The target is a nucleotidyltransferase domain-containing protein from Desulfurococcaceae.

Target sequence: MLSRNFGKWLSRKLYVLKNWYNIASDVASILKKTIPNIEVYVFGSVIENKVSGASDVDILVVIPEDYDEFKTYLVLSKTLEDELGSTAYIIDLHVIHKSRLTMPPYKWWLKKSRRIL

Starting binder: MVRRLLALIEAIAADLGVDPDTVIALIADIFDDDGPEDLRDTIAELIELDDELNEDLSPDEYDRKFSQRIKAAKRRRRRA

The two are predicted to dock like this:
């Protein structure tokens, strides 16, 4: 039998997906304090107003070239967990340098994205 | 079992202002399959996972581990 915790998990996931714009705005504000001169985009199914059990909020973060992509991903992921708690687990974070924006797959994601920061 | 699942679905639907069929569709798609092949198999897998994680975990730790397990299951299905 499915527990009360499962019901809460599903409810939170649906809430976050339906309110993705406000959630992404909070994320951008948090990340800006940690790394200077970043760009933040949302892409994926939430932009198309598709809500499914498989969906996450896909957030693309463009960082300055002097920051390592993987180390920065780890730092930002931890920061989101600390600030947002379980909401962070519904966010799919992608951290790249600006030079990768002109390359697949980011080039294609950007065409169907919304810039937050 | 079925009645309790339906009651939970109806409660979530009411809280979020969506139709219960929408909540059912979300559950059916949780593992990112090529559509809901068999809702019973999906529910059975979710019950098994929920039973593994429900005891001794705070709600926040449950959410973390449950989300990680769902992501891992989706990854395995894409590779197969």
């Amino acid at each position: 039998m499915l527990s009360r915790n499962f019901g809460k998990w599903l409810s939170r996931k649906l809430y976050v997906l339906k309110n993705w714009y406000n959630i992404a705005s909070d994320v951008a504000s948090i990340l800006k304090k940690t790394i200077p001169n970043i760009e933040v985009y949302v892409f994926g199914s939430v932009i198309e107003n598709k809500v499914s059990g498989a969906s996450d909020v896909d957030i693309l973060v463009v960082i300055p070239e002097d920051y390592d992509e993987f180390k920065t991903y780890l730092v930002l992921s931890k920061t989101l967990e600390d600030e947002l708690g379980s909401t962070a687990y519904i966010i799919d974070l992608h951290v790249i340098h600006k030079s990768r924006l002109t390359m697949p797959p980011y080039k294609w994601w950007l065409k169907k994205s919304r810039r937050i920061l | 079992m079925v009645r309790r699942l339906l009651a939970l679905i109806e409660a979530i639907a009411a809280d979020l202002g969506v139709d219960p069929d929408t909540v059912i569709a979300l559950i059916a798609d949780i593992f990112d399959d090529d559509g809901p092949e068999d809702l019973r198999d999906t529910i059975a897998e979710l019950i098994e996972l929920d039973d593994e994680l429900n005891e001794d975990l705070s709600p926040d730790e449950y959410d973390r581990k449950f989300s990680q397990r769902i992501k891992a299951a989706k990854r395995r299905r894409r590779r197969a």

All structures and binding effects here are computed rather than measured, so they may be mistaken.

The first candidate is L26Q/F66H. In the starting binder, L26 in helix 2 rests against the target's L14, S52 and G53, while F66 in helix 4 lies on the target's F6 and W9. The pair is expected to reduce affinity sharply, and no reliable bound structure emerges. Both edits put polar groups on largely nonpolar surfaces, a plausible cause, though their shares cannot be separated.

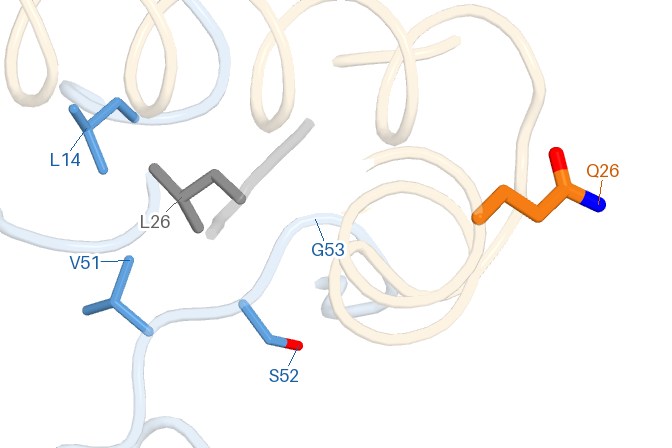
L26Q overlaid on the earlier pose near target L14, V51, S52 and G53, with the old side chain gray, the new one orange and target residues blue. Throughout, dashed lines are the polar contacts of just the one model drawn; the text follows the consensus of the predictions, so the two can differ.

Next comes P59L, in helix 4, where the proline only grazes the target's N5. This candidate ranks lower than the starting design, and its placement on the target is uncertain. So faint a contact explains little. Proline often suits the beginning of a helix, so the cost may lie in the binder's own shape.

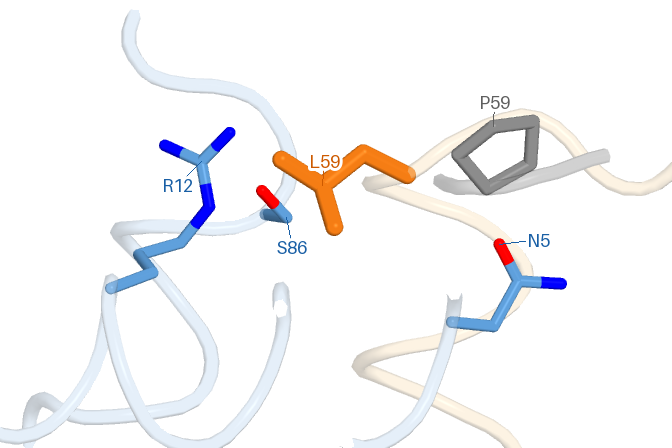
P59L overlaid on the earlier pose, with target N5, R12 and S86.

D50R/F66H pairs the same histidine with an edit in helix 3. There the binder's D50 sits against the target's L2 and S3, hydrogen bonding to both the backbone and side chain of S3. The result is a large predicted loss, with no dependable pose. Arginine cannot accept hydrogen bonds as a carboxylate does, but F66H could also account for the drop.

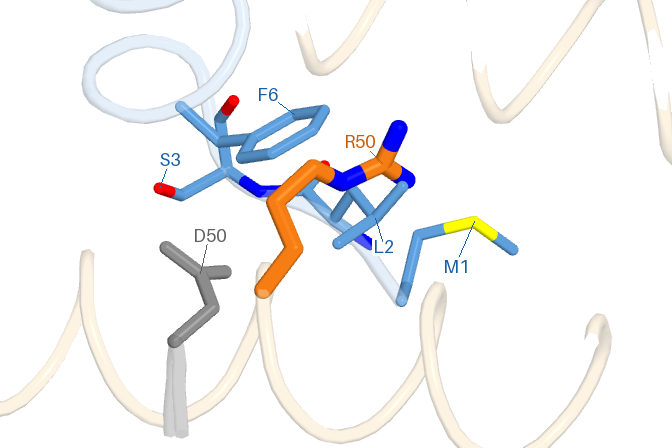
D50R overlaid on the earlier pose, beside target M1, L2, S3 and F6.

In D29S/D50E, the aspartate bonded to the target's S3 grows longer, and the binder's D29 in helix 2, which merely brushes the target's S52, G53 and A54, becomes serine. This candidate is predicted to bind more tightly and becomes the current lead. E50 keeps the aspartate's contacts. The binder's S29 hydrogen bonds to the target's G53 backbone and makes a backbone-to-backbone bond with A54, while binder D33 gains a bond to target S52. A small, neutral residue may let this loop settle closer, although neither edit is tested alone.

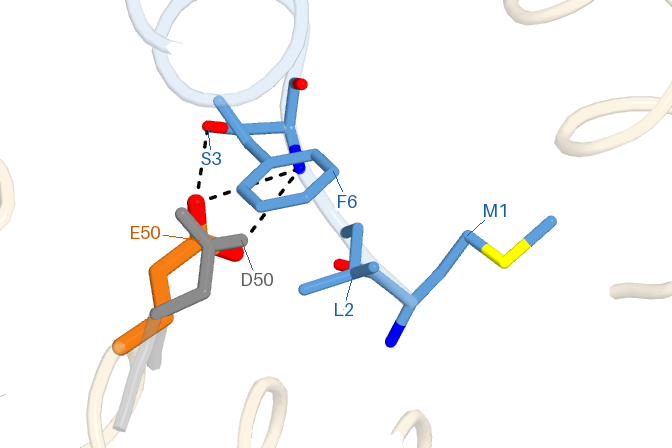
D50E with target M1, L2, S3 and F6.

E50A/S67T removes the carboxylate that bonds to the target's S3 and adds a methyl group to the binder's S67, which, in helix 4, hydrogen bonds to target W9 and touches Y89. The combination is predicted to destabilize the complex severely, leaving no trustworthy structure. Threonine retains a hydroxyl, whereas alanine has no side-chain group for hydrogen bonding, so E50A is the likelier culprit.

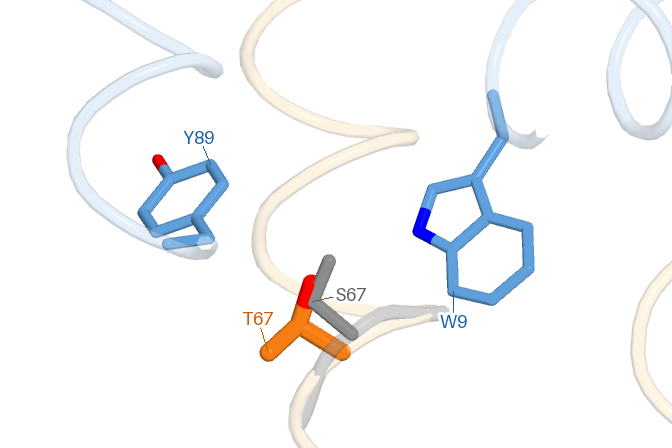
S67T overlaid on the earlier pose, next to target W9 and Y89.

With L26N/F66D, the edits again fall on the leucine facing target L14, S52 and G53 and the phenylalanine facing target F6 and W9. The candidate ranks far below the current lead and cannot be placed with confidence. Burying an amide and a charge against nonpolar side chains would mean shedding water with little in return, though either edit might dominate.

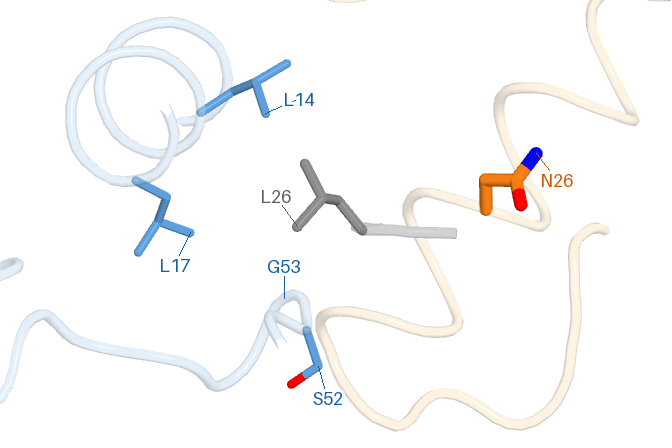
L26N overlaid on the earlier pose, among target L14, L17, S52 and G53.

L8F enlarges a helix 1 residue that lies over the target's G7. Predicted affinity is essentially unchanged, and the edit is not kept. The ring reaches target M1 and F6 as well as G7, but binder L16 loses touch with target Y15, and binder E50 with target L2. The extra packing seems to be offset elsewhere.

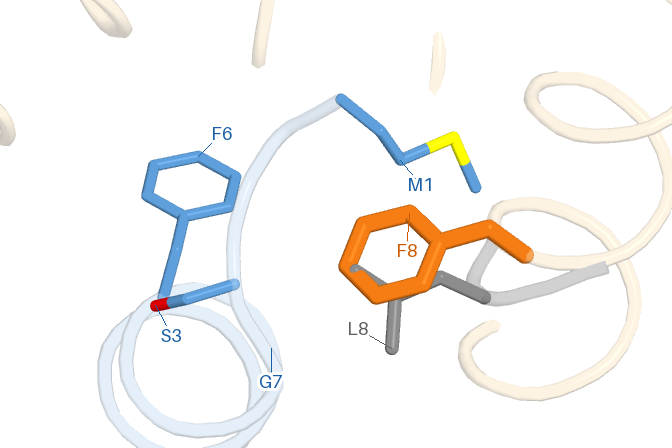
L8F with target M1, S3, F6 and G7.

E50T/K74M alters the glutamate at the target's L2 and S3 together with the binder's K74 in helix 4, which touches target A54 and hydrogen bonds to its backbone. Much weaker binding is predicted, without a credible pose. Threonine is short and uncharged, and methionine lacks lysine's amine, so polar anchors may be lost in separate parts of the interface at once.

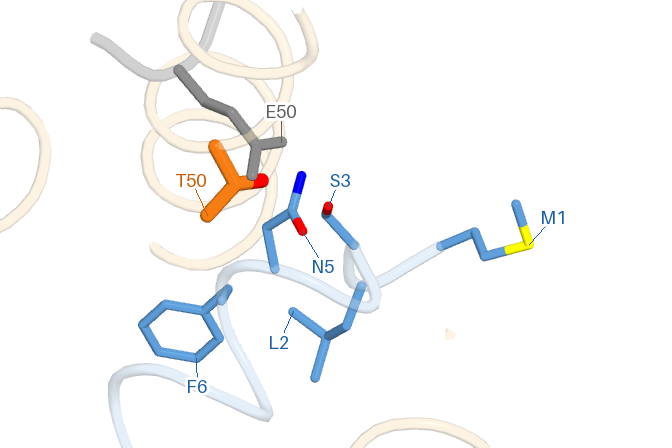
E50T with target M1, L2, S3, N5 and F6.

The next candidate, L26F/R64M, replaces the leucine on target L14, S52 and G53, along with a helix 4 arginine that leans on target Y89. It ranks about level with the current lead, which stays. F26 adds contacts with the target's L10, K13 and L17, and M64 still meets Y89. Binder I43 and P59 also reach target L2 and K8, respectively. The broader interface brings no predicted benefit, so either the new contacts are worth little or the edits cancel.

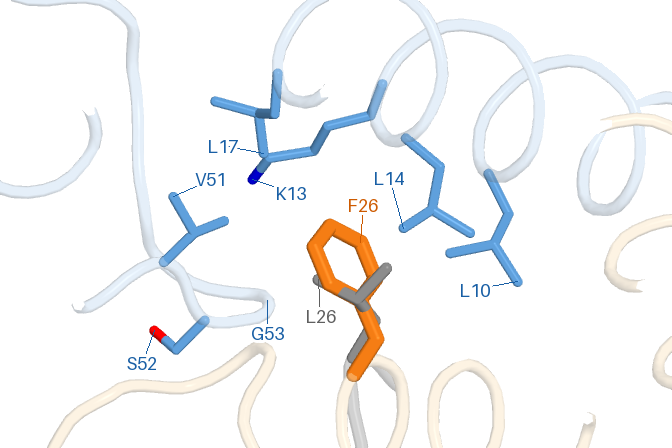
L26F surrounded by target L10, K13, L14, L17, V51, S52 and G53.

V18I/F66L changes a binder loop valine that touches target K18 and the phenylalanine on target F6 and W9. This is expected to reduce affinity. L66 still meets both aromatic rings, but I18 only skims K18. Binder Q68 picks up target Y89, while the binder's L26, S29 and D33 each lose a contact with the target's S52 to A54 loop. That suggests a shift in how the binder sits, which cannot be pinned on either edit.

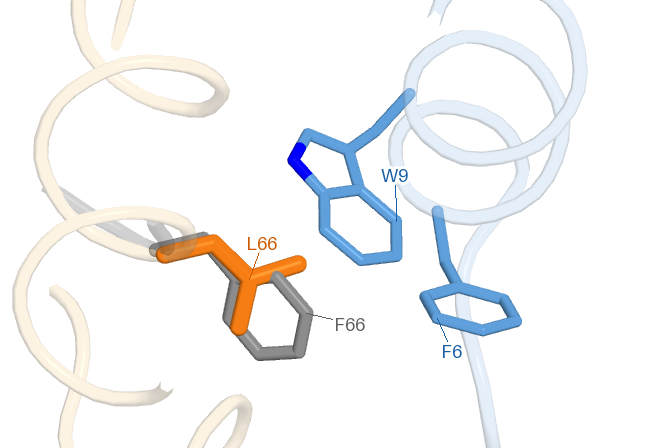
F66L against target F6 and W9.

F66I alone puts a branched aliphatic side chain where the ring contacts target F6 and W9. The predicted effect is neutral, and the lead keeps F66. I66 touches W9 but not F6, and contacts lapse between binder L8 and target G7 and between binder Y62 and target W9. An aromatic ring therefore appears dispensable here, at least with isoleucine in its place.

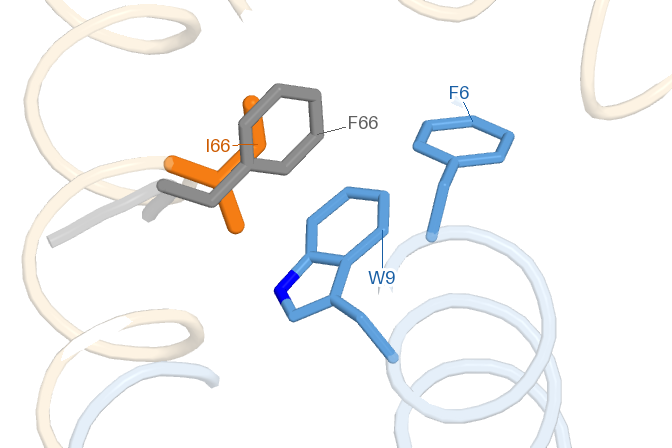
F66I against target F6 and W9.

L16F/I30P involves helix 1 and the loop after helix 2. The binder's L16 contacts target S11, L14 and Y15 and bonds through its backbone to K18, while the binder's I30 rests on target W9 and G53. The pair ranks much lower, and its binding mode is unresolved. Proline could distort the loop beside the bonds made by binder S29, or phenylalanine could crowd the target helix.

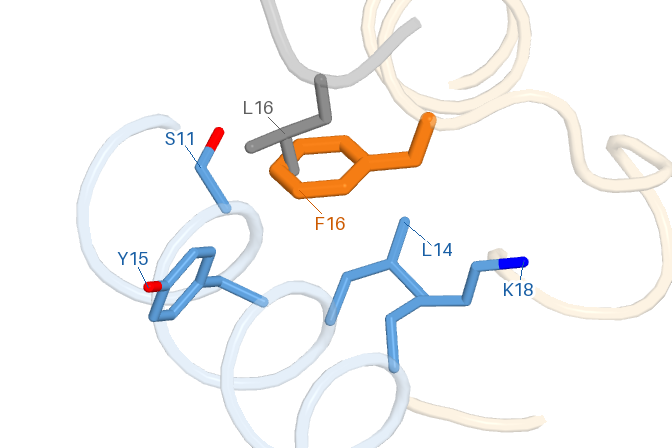
L16F overlaid on the earlier pose, near target S11, L14, Y15 and K18.

L26F now appears by itself, replacing the leucine that meets target L14, S52 and G53. It is expected to enhance affinity and joins D29S/D50E in the current lead. The ring keeps those partners and extends to L10, K13 and L17, apparently filling the space between the target's helix and loop better than leucine does. Since L26F/R64M made no headway on the same background, R64M probably cancelled this benefit.

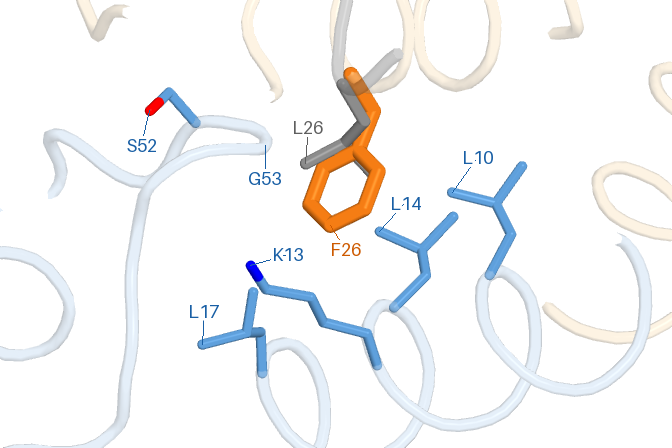
L26F among target L10, K13, L14, L17, S52 and G53.

I12V/I30L makes two conservative swaps. The binder's I12 in helix 1 lies on target L10 and S11, and its I30 now contacts target F6, W9 and G53. Predicted binding holds steady, so neither edit is adopted. Both positions keep their partners, with V12 adding target G7 and L30 adding target L10, and binder L16 also touches target S11. These sites seem to tolerate modest changes in nonpolar shape.

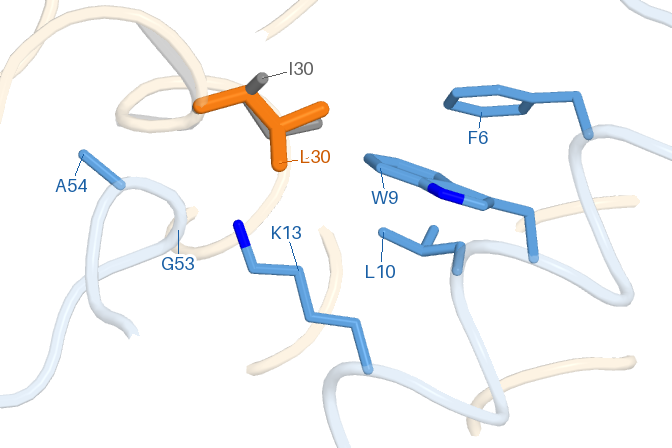
I30L with target F6, W9, L10, K13, G53 and A54.

L8I/E50D branches the leucine that currently touches target F6 and G7 and shortens the glutamate at target L2 and S3. The outcome is a predicted loss. I8 contacts only G7, while D50 preserves the glutamate's packing and hydrogen bonds. The lost F6 contact may matter, or glutamate's extra reach may allow better geometry; this pair cannot distinguish the two.

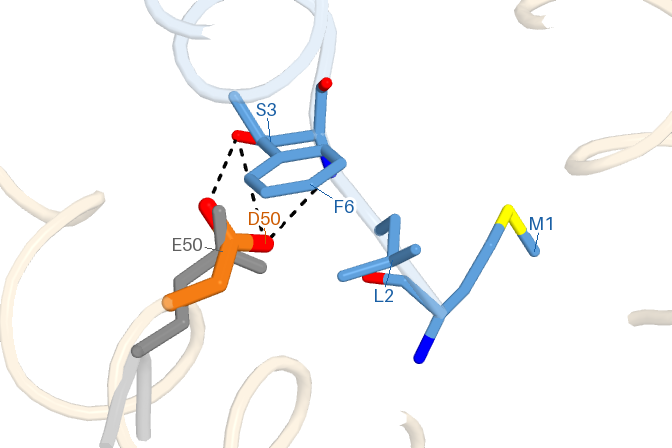
E50D beside target M1, L2, S3 and F6.

I12R/E50P replaces the isoleucine on target L10 and S11 and the glutamate bonded to target S3. It is predicted to bind far more weakly, and no convincing complex forms in the model. Proline removes the carboxylate and may disrupt helix 3, while arginine brings a charge to a nonpolar contact near the target's own basic residues. Either could be enough.

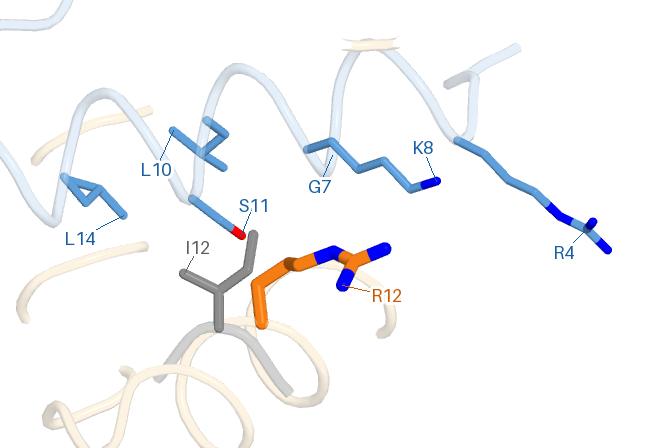
I12R overlaid on the earlier pose, with target R4, G7, K8, L10, S11 and L14.

I30L is then taken singly, at the loop position touching target F6, W9 and G53. Its rank scarcely moves, and isoleucine stays. Leucine again adds target L10, so this extra contact appears to contribute little, in agreement with I12V/I30L.

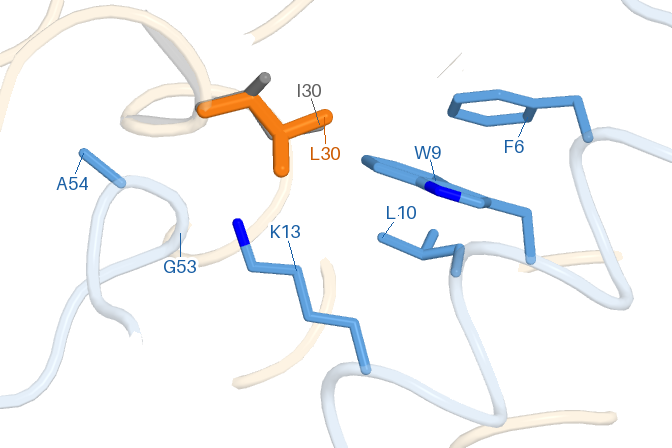
I30L near target F6, W9, L10, K13, G53 and A54.

S67T also gets a run on its own, at the serine that hydrogen bonds to target W9. No appreciable change in affinity is predicted, and the edit is left out. Threonine keeps the bond and touches target Y89, so the hydroxyl seems to serve equally well on either side chain. This supports E50A as the main problem in E50A/S67T, although the lead has since acquired F26.

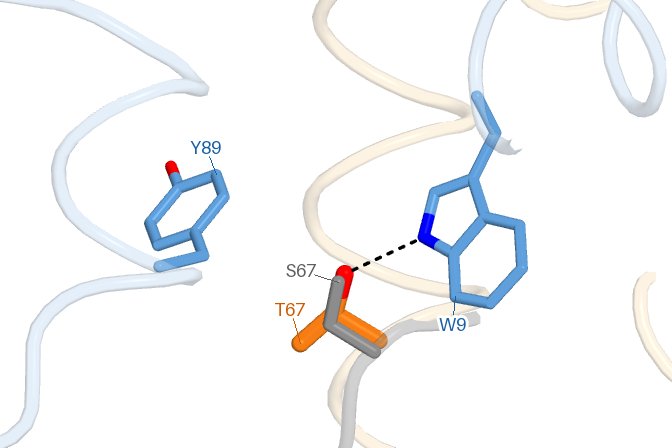
S67T with target W9 and Y89.

L8I/L16Q edits two helix 1 leucines, L8 over target F6 and G7, and L16 against target L14 and Y15. The pair is predicted to stabilize the complex and becomes the current lead. I8 again touches only G7. Q16 keeps the packing on L14 and Y15, hydrogen bonds to the target's S11 side chain and the backbones of S11 and Y15, and bonds through its own backbone to target K18. Those polar contacts are the likeliest source of the gain, though L16Q is never isolated.

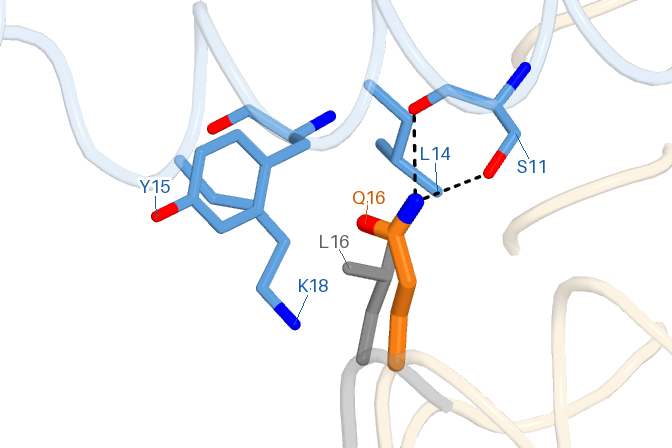
L16Q with target S11, L14, Y15 and K18.

This last lead is the best design overall. It carries L8I, L16Q, L26F, D29S and D50E, ranks far above the starting binder, and has a confidently modelled interface.

Final binder: MVRRLLAIIEAIAADQGVDPDTVIAFIASIFDDDGPEDLRDTIAELIELEDELNEDLSPDEYDRKFSQRIKAAKRRRRRA

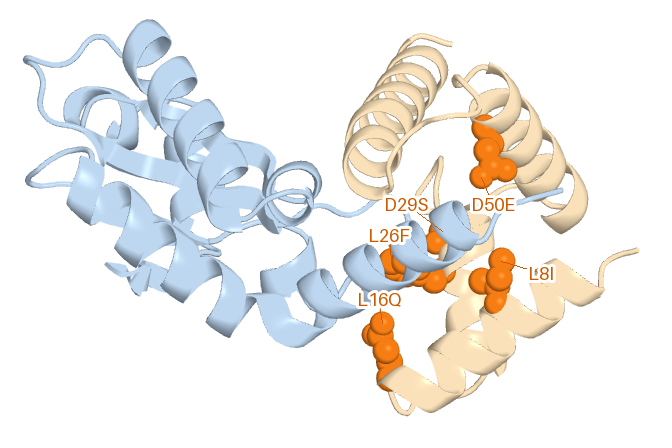
The final complex, with the target pale blue, the binder pale orange and side chains that differ from the start shown as orange spheres.

For this target, the predictions favor nonpolar coverage of its F6, W9, L10 and L14, bordered by well-placed hydrogen bonds. The clearest preference is for phenylalanine at binder position 26, spanning the target's helix and its S52 to A54 loop. Binder positions 12, 30 and 66 suit hydrophobic side chains with some freedom of shape: valine at 12, leucine at 30 and isoleucine at 66 are all tolerated. Extra bulk at binder position 8 brings no predicted gain.

Around that core, the models favor a carboxylate at binder position 50 facing target S3, possibly glutamate over aspartate. They also favor serine at 29 against the target's loop backbone and glutamine at 16 beside target S11 and Y15, although all of this evidence comes from paired edits. Either serine or threonine at binder position 67 can bond to target W9. Binder D63 forms a salt bridge with target R12 in both the starting and final models, but its importance is untested.

The predictions argue for keeping the binder's P59 and probably R64. They also warn against polar residues at binder positions 26 and 66, losing the acid at 50, and proline at 30 or 50, with the caveat that each of these comes with a second edit. Added contacts alone are a poor guide, since several candidates touch more of the target without any predicted rise in affinity.